# Nanobody mutations at a helical surface of a PadR family regulator

The surface covered by the nanobody belongs to a PadR family transcriptional regulator from Flavobacterium. It is built mostly from helices and the short loops between them, and it mixes aliphatic and aromatic side chains with charged and polar ones. All structures and changes in binding described here came from a computational model that assessed predicted interfaces, and none was measured.

Target sequence: MKPEEIISWIFLALGISSKNEAVGYERISQIADGINHAIPTHKEIQFSINWLISKNLVSKNDKKYSLSENGKILFSKSEIKSQILLSLWKELEHEIKLLNSDIA

Starting nanobody (VHH) sequence: QVQLVESGGGLVQAGGTLKLSCAASGSIRYISITAWYRQAPGKQRELVASINIIGKPYYADSVKGRFTISKDNAENTLYLRMNSLKPEDTAVYYCKASVFVGGDLTDYWGQGTQVTVSS

Computed backbone of the complex, before any changes:
């Protein structure tokens, strides 16, 4: 998978799983697996989380993660366009590509 | 609530073909219909085939080369084409979906569709 596809996959998992409270890596991995029927590696989760924090889309508190205010706005913008899970993932990937002139 | 409806089962002679469909109905948000399972009398339910959201399939060894899983994400519909059917394929076939509600993943099962392969 390309970096933007991985980042968007993890962002989708986090957006779904952290609606009520911040969540850790295990929960993110469980939801990501539910989405794609594939367990993300620790490296994939870590890279994605770090990138999302660097873009102020994800907030960290004591090894738990949730969407930042900007992250919630981006997620909701994509949800308005589609509520079909694959289409939502691909819309988030598009938005992440637009933000990411720095990923080679 | 999500309701999964399987169709396409029935009685077929050995060597025959069937196509199963599974469609979701009800309030459908954040659903992924990903797998076919089967359960023969006196046996445990077993995975037959699965497909991830991007379309990569997996097959149990007993059906590999004979069965084809596919999905239509726009219609939230999962398919199983079963070729070269054998009497040992006789079972109730179930589809499985995962639905994301309130930050939680919940699995739903269909009621099943009977496939009977006569020799």
């Amino acid at each position: 998978m390309k970096p933007e596809e991985i980042i968007s996959w993890i962002f989708l998992a986090l957006g779904i799983s952290s609606k009520n409270e911040a969540v850790g890596y295990e929960r993110i991995s469980q939801i990501a697996d539910g989405i794609n029927h594939a367990i993300p590696t620790h490296k994939e989760i870590q890279f994605s989380i770090n990138w999302l924090i660097s873009k102020n889309l994800v907030s960290k508190n004591d090894k738990k993660y949730s969407l930042s205010e900007n992250g919630k706005i981006l997620f909701s913008k994509s949800e308005i366009k589609s509520q079909i899970l694959l289409s939502l993932w691909k819309e988030l990937e598009h938005e992440i590509k637009l933000l990411n002139s720095d990923i080679a | 609530q999500v309701q999964l409806v399987e169709s396409g089962g029935g009685l077929v002679q050995a060597g025959g073909t069937l196509k199963l469909s599974c469609a979701a109905s009800g309030s459908i948000r954040y659903i992924s219909i990903t797998a076919w399972y089967r359960q023969a009398p006196g046996k445990q339910r077993e995975l037959v085939a699965s497909i991830n959201i991007i379309g990569k399939p997996y097959y149990a060894d007993s059906v590999k080369g004979r069965f084809t899983i596919s999905k239509d994400n726009a219609e939230n519909t999962l398919y199983l084409r079963m070729n070269s059917l054998k009497p040992e394929d006789t079972a109730v076939y179930y589809c499985k979906a995962s639905v994301f509600v309130g930050g939680d993943l919940t699995d739903y099962w269909g009621q099943g569709t009977q496939v009977t392969v006569s020799s």

Residues are numbered sequentially along each chain, without an antibody numbering scheme. Each variant was made from, and compared with, the best design so far, called the incumbent. The first incumbent, the starting nanobody, could not be placed on the target with confidence.

## Tyrosine 30 to isoleucine and isoleucine 54 to asparagine

Mutating tyrosine 30 to isoleucine in CDR1 and isoleucine 54 to asparagine in CDR2 had a negative predicted effect. The pair removed an aromatic ring from one loop and made the other more polar. Neither design had a reliable pose, so contacts could not explain the decline.

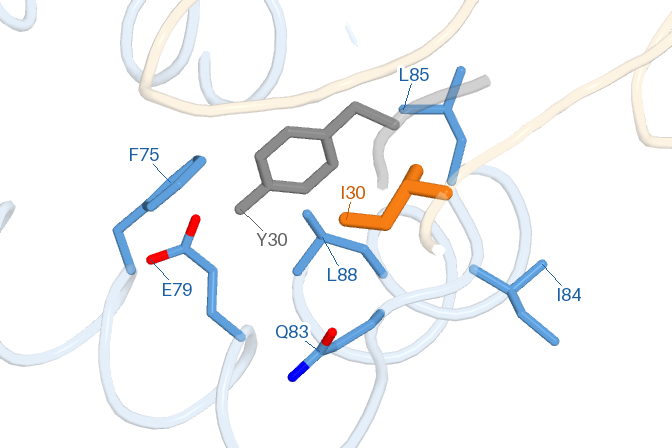
Tyrosine 30 to isoleucine near target Glu79, Leu85 and Leu88, with the old side chain gray, the new one orange and target residues blue, as in all close-ups. Throughout, dashed lines are the polar contacts of just the one model drawn; the text follows the consensus of the predictions, so the two can differ.

## Arginine 29 to threonine

Changing arginine 29 to threonine in CDR1 left the prediction about level. A long, positive side chain became short and neutral, but the binding mode stayed uncertain and the starting design was retained.

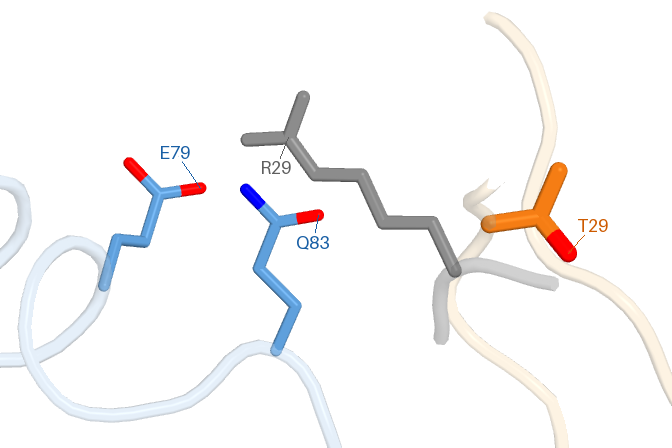
Arginine 29 to threonine, with target Glu79 and Gln83.

## Asparagine 52 to aspartate

The variant taking asparagine 52 to aspartate in CDR2 underperformed in silico. Aspartate keeps the shape of asparagine but trades a hydrogen-bond donor for a negative charge. Without a dependable pose, the cause remained open.

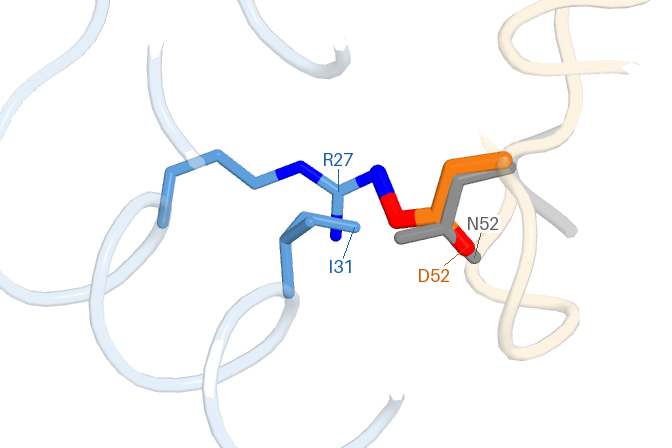
Asparagine 52 to aspartate near target Arg27 and Ile31, with the old binder laid onto the new pose.

## Aspartate 104 to arginine

Mutating aspartate 104 to arginine in CDR3 made little predicted difference, despite reversing a charge. The nanobody still lacked a settled position, and aspartate stayed.

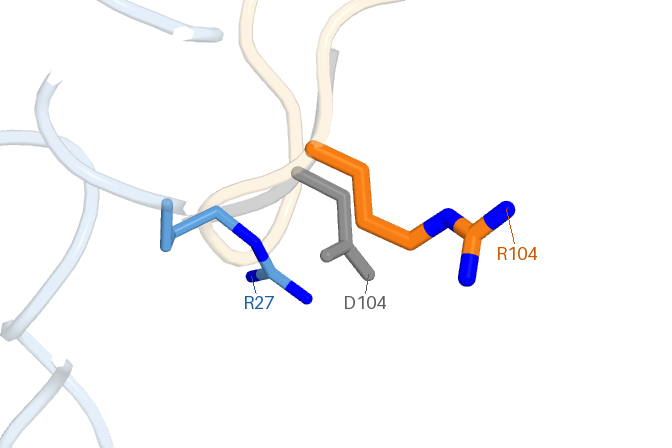
Aspartate 104 to arginine, with target Arg27.

## Isoleucine 54 to lysine and glycine 102 to asparagine

Together, isoleucine 54 to lysine in CDR2 and glycine 102 to asparagine in CDR3 were neutral by the score. No trustworthy contacts emerged for the added charge or the amide, and neither mutation was adopted.

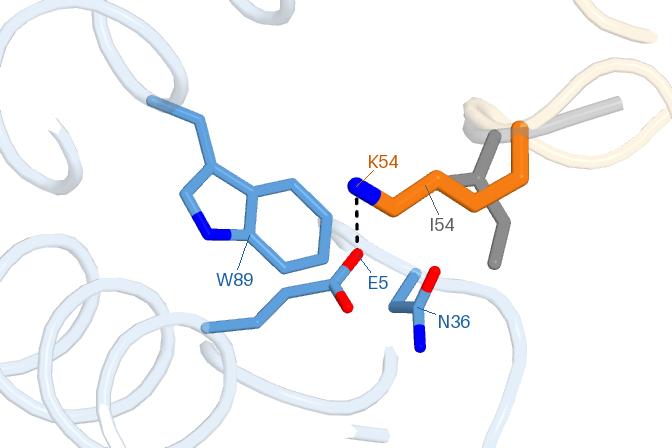
Isoleucine 54 to lysine, with target Glu5, Asn36 and Trp89.

## Isoleucine 53 to valine

Shortening isoleucine 53 to valine in CDR2 had a positive predicted effect, and this variant became the incumbent. A confident pose now appeared, with Val53 resting against target Ile35, Leu85, Leu86 and Trp89. Valine is also branched and hydrophobic but has one carbon fewer, which may have let it fit this nonpolar patch more comfortably.

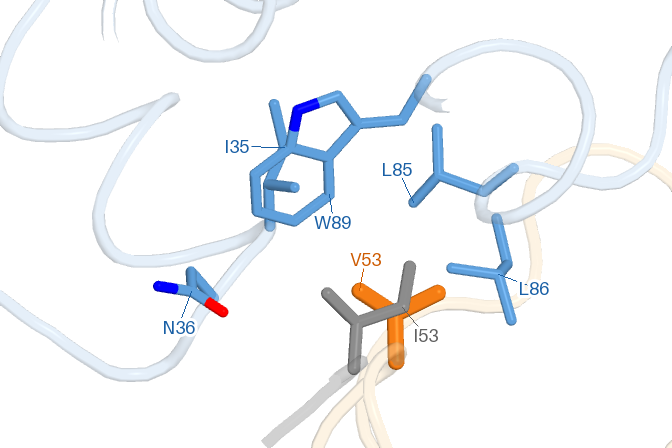
Isoleucine 53 to valine among target Ile35, Asn36, Leu85, Leu86 and Trp89.

## Glycine 103 to alanine

With glycine 103 changed to alanine in CDR3, the design was inferior by the score. The glycine backbone had hydrogen-bonded to target Arg27, whereas the variant could no longer be positioned reliably. Glycine permits backbone angles that other residues disfavor, and the loop may have needed that freedom.

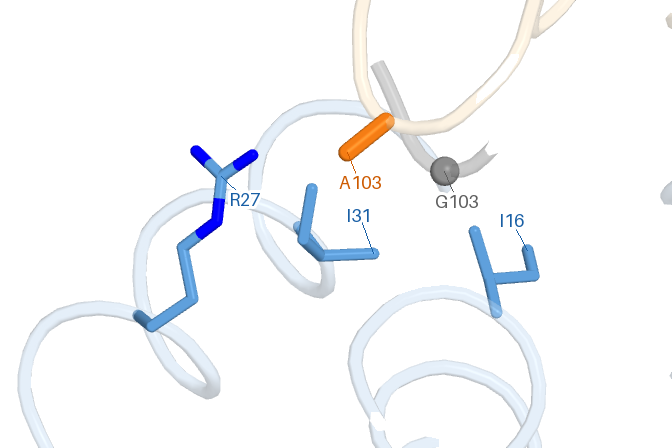
Glycine 103 to alanine, with target Ile16, Arg27 and Ile31.

## Isoleucine 54 to lysine and tyrosine 58 to arginine

The CDR2 combination of isoleucine 54 to lysine and tyrosine 58 to arginine outperformed the incumbent in silico, and both mutations were carried forward. Ile54 had lain against target Trp89. Lysine kept that contact, reached target Leu86 and formed a salt bridge with target Glu5, as suits a hydrocarbon stem ending in a positive charge. Arg58 packed against target His37, where tyrosine had found no consistent partner. Either mutation, or both, could have supplied the gain.

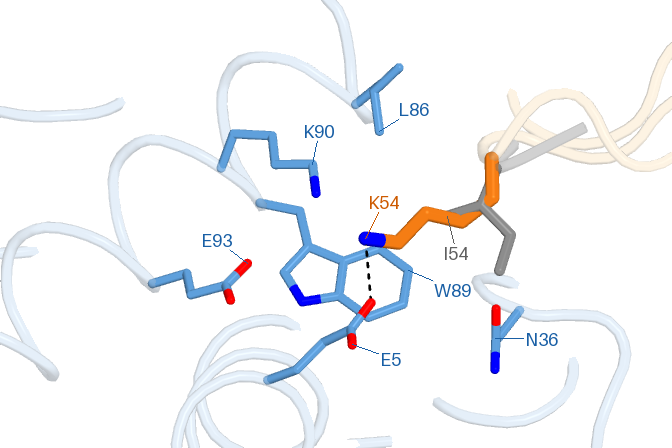
Isoleucine 54 to lysine, with target Glu5, Asn36, Leu86 and Trp89.

## Valine 53 to isoleucine and aspartate 107 to proline

Returning valine 53 to isoleucine in CDR2 while mutating aspartate 107 to proline in CDR3 gave a negative predicted effect. Ile53 kept target Leu86 and Trp89 but exchanged Ile35 and Leu85 for Asn36. Binder Asn52 lost its hydrogen bond to the backbone of that asparagine, although binder Arg29 gained backbone partners in target Glu79 and Ser82. Position 107 made no lasting contact in either design. The result agreed with a preference for valine, though proline could also have disturbed CDR3.

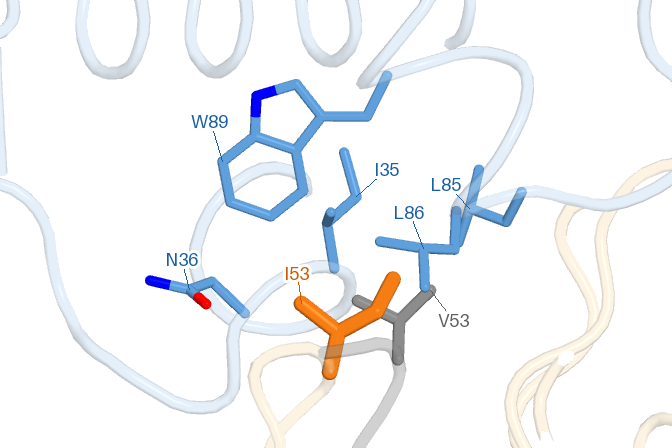
Valine 53 to isoleucine among target Ile35, Asn36, Leu85, Leu86 and Trp89.

## Glycine 103 to alanine in the Lys54 and Arg58 background

On this incumbent, glycine 103 to alanine again underperformed in silico. This time a pose held, with alanine against target Ser17 and the backbone hydrogen bond to target Arg27 gone. Binder Lys54 also left target Leu86, while binder Glu75 reached it and binder Tyr30 met target Lys19. The new packing apparently did not make up for the losses.

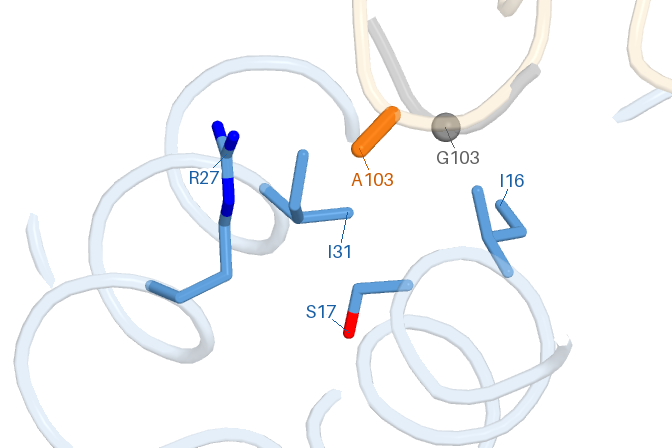
Glycine 103 to alanine, with target Ile16, Ser17, Arg27 and Ile31.

## Aspartate 104 to proline

Mutating aspartate 104 to proline in CDR3 proved inferior by the score. Aspartate had formed a salt bridge with target Arg27, which proline only grazed. Packing also lapsed between binder Tyr30 and target Glu79, and between binder Lys54 and target Leu86. The lost charge pair was a plausible cause, but so was proline's rigidity, since arginine here had been neutral before a pose was established.

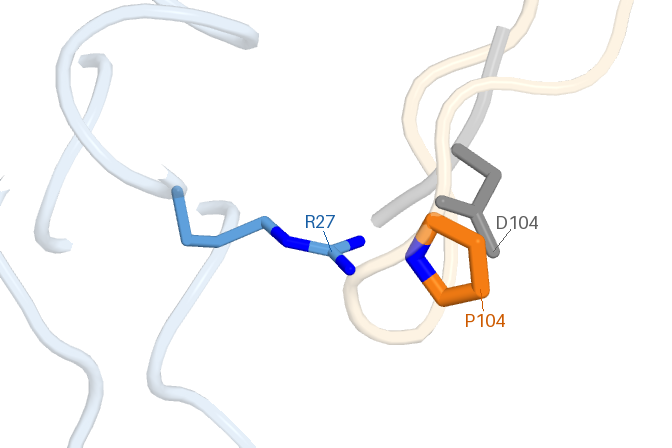
Aspartate 104 to proline, with target Arg27.

## Arginine 29 to glutamine

The predicted effect of arginine 29 to glutamine in CDR1 was negative. Arginine had leaned on target Gln83, and with the shorter, uncharged residue the pose became uncertain. Its reach or charge may have mattered only once the nanobody was seated, which would fit the earlier indifference to threonine.

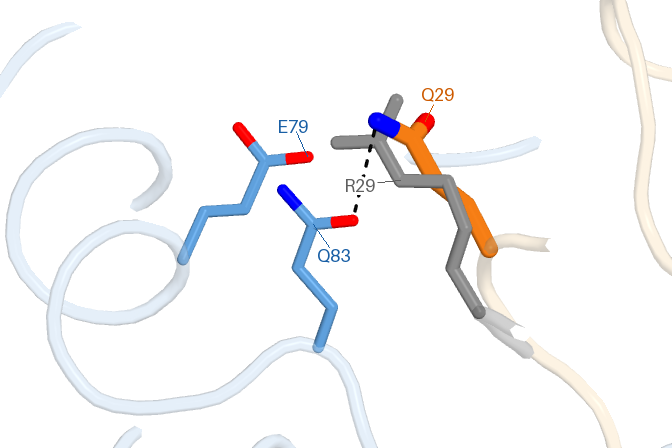
Arginine 29 to glutamine, with target Glu79 and Gln83.

## Tyrosine 30 to arginine

Changing tyrosine 30 to arginine in CDR1 also underperformed in silico. Tyrosine had hydrogen-bonded to target Glu79 and packed against Glu79, Leu85 and Leu88, while its backbone paired with that of target Gln83. The variant had no convincing pose. Arginine could in principle pair with the glutamate, but the site probably favored a flat ring with a polar tip, which the earlier isoleucine also lacked.

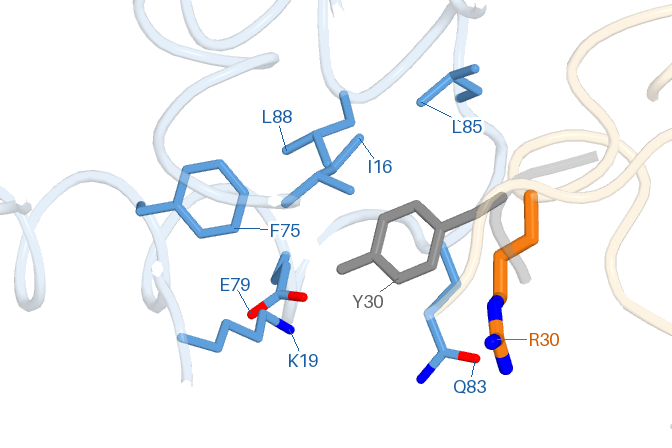
Tyrosine 30 to arginine near target Glu79, Gln83, Leu85 and Leu88, with the variant laid onto the earlier design's pose.

## Serine 32 to tyrosine

Mutating serine 32 to tyrosine in CDR1 had a strongly negative predicted effect. The serine had hydrogen-bonded to the backbone of target Gly34, and confidence in the pose disappeared with it. So close an approach to the target's main chain likely left no room for a ring.

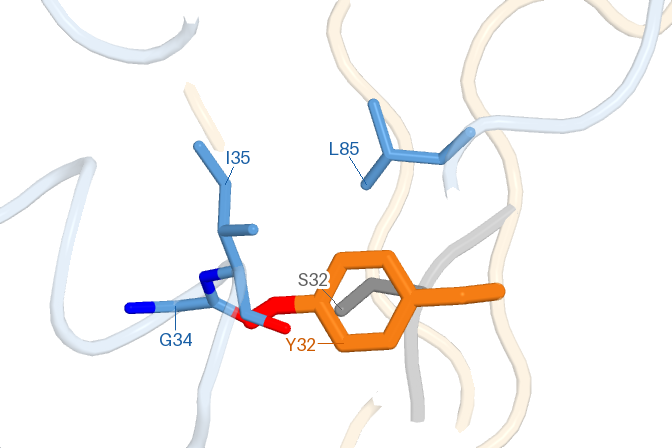
Serine 32 to tyrosine, with target Gly34, Ile35 and Leu85.

## Isoleucine 28 to threonine

The variant taking isoleucine 28 to threonine in CDR1 was far superior by the score and became the incumbent. Isoleucine had made no stable target contact, and threonine only brushed target Gln83. The larger change was next door, where binder Arg29 gained a hydrogen bond to the backbone of target Ser82, packing on Ile84 and a main-chain hydrogen bond with Leu85. Binder Lys54 lost its contact with target Leu86. Threonine, branched like isoleucine but smaller and polar, may have acted indirectly by letting CDR1 settle along this target segment.

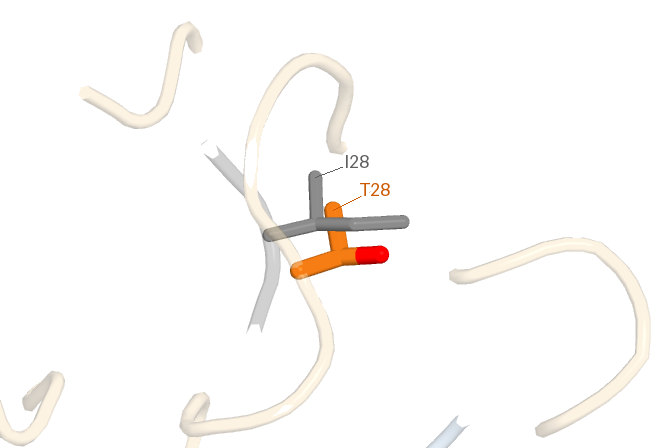
Isoleucine 28 to threonine, with no target residue near enough to be drawn.

## Isoleucine 31 to leucine and lysine 54 to leucine

Combining isoleucine 31 to leucine in CDR1 with lysine 54 to leucine in CDR2 underperformed badly in silico. Position 31 had only marginal contact with target Leu85 before and after. Leu54 stayed on target Trp89 but could not form the salt bridge with Glu5. Binder Arg29 abandoned target Ser82, Ile84 and Leu85, pairing instead with Glu79 near the like charge of Lys19, and binder Thr34 met target His37. Both the lost bridge and the CDR1 rearrangement may have contributed, and neither mutation was isolated.

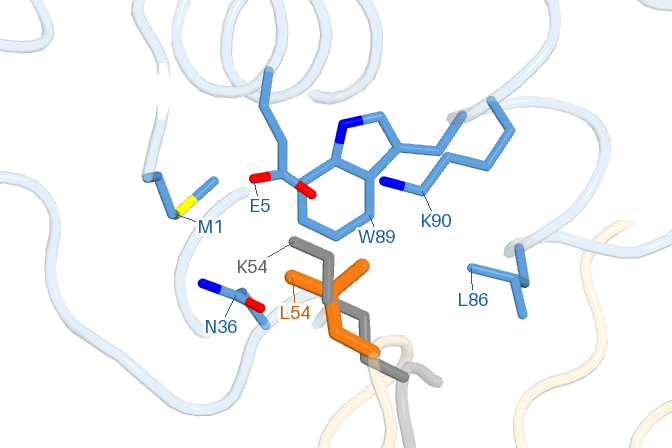
Lysine 54 to leucine, with target Glu5, Asn36, Leu86 and Trp89.

## Serine 32 to leucine and lysine 54 to methionine

Serine 32 to leucine in CDR1, paired with lysine 54 to methionine in CDR2, was markedly inferior by the score, and no reliable pose remained. Ser32 had hydrogen-bonded to the backbone of target Gly34 and Ile35, and Lys54 had engaged target Glu5 and Trp89. Leucine added bulk without a hydroxyl, while methionine offered length without charge. Crowding at position 32 would match the tyrosine result, but the two effects could not be separated.

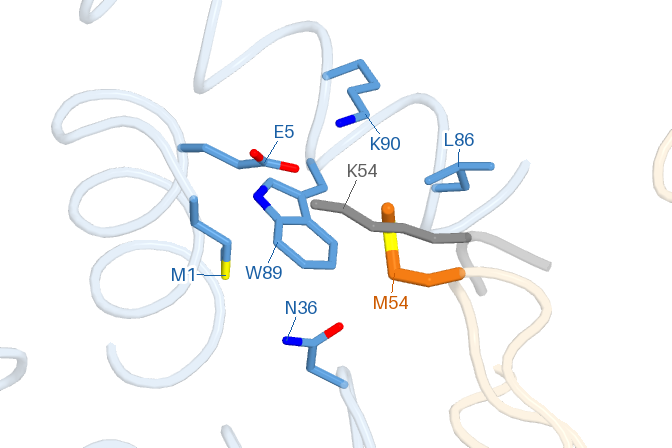
Lysine 54 to methionine, with target Glu5, Asn36, Leu86 and Trp89.

## Asparagine 52 to threonine and glycine 103 to tyrosine

Mutating asparagine 52 to threonine in CDR2 and glycine 103 to tyrosine in CDR3 had a large negative predicted effect. Asn52 had packed on target Asn36 and hydrogen-bonded to both its side chain and backbone, whereas threonine held no steady contact. Tyr103 packed against target Ser17, Arg27 and Ile31, and its backbone bonded to Gln30 instead of Arg27. The pose shifted, binder Tyr30 bonded to target Lys19, and binder Arg29 again left the Ser82 to Leu85 segment for Glu79. The added aromatic packing seemingly could not offset these losses, whichever mutation caused them.

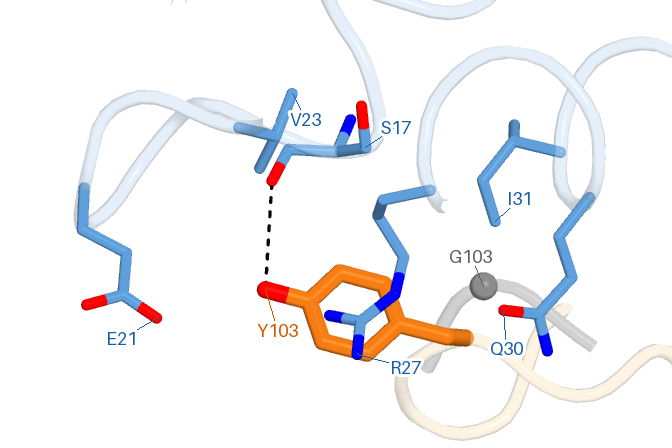
Glycine 103 to tyrosine near target Ser17, Arg27, Gln30 and Ile31, with the old binder laid onto the new pose.

## The resulting design and the target's preferences

The best design overall carried isoleucine 28 to threonine, isoleucine 53 to valine, isoleucine 54 to lysine and tyrosine 58 to arginine. It was far superior to the start by the score, with a confidently predicted interface.

Final sequence: QVQLVESGGGLVQAGGTLKLSCAASGSTRYISITAWYRQAPGKQRELVASINVKGKPRYADSVKGRFTISKDNAENTLYLRMNSLKPEDTAVYYCKASVFVGGDLTDYWGQGTQVTVSS

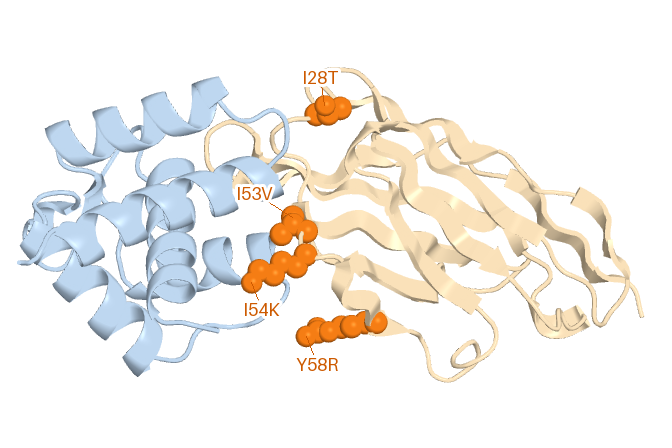
The final complex, with the target pale blue, the binder pale orange and side chains that differ from the start as orange spheres.

The predictions favored well-fitted hydrophobic residues at the center: binder Val53 on target Ile35, Leu85 and Trp89, and binder Tyr30 on target Ile16, Leu85 and Leu88, with a hydrogen bond to Glu79. Binder Phe100, never varied, covered target Ile16, Ile31, Gly34, Ile35 and Leu85, while binder Ile33 lay on Gly34 and His37.

The target's backbone was another important partner. The favored design placed Arg29, supported by a small polar residue at position 28, along target Ser82 to Leu85. It used a small hydroxyl at position 32 for target Gly34 and Ile35, an amide at 52 for Asn36, and arginine at 58 for His37. Complementary charges completed the site, with binder Lys54 facing target Glu5, and binder Asp104, beside a flexible Gly103, facing target Arg27.

The predictions argued against bulk at position 32, any side chain tried at 103, proline at 104, and replacing Arg29 or Tyr30 in the seated nanobody. Less directly, they disfavored enlarging Val53, replacing Asn52, or removing the charge at 54. New contacts were a poor trade when established backbone hydrogen bonds were lost.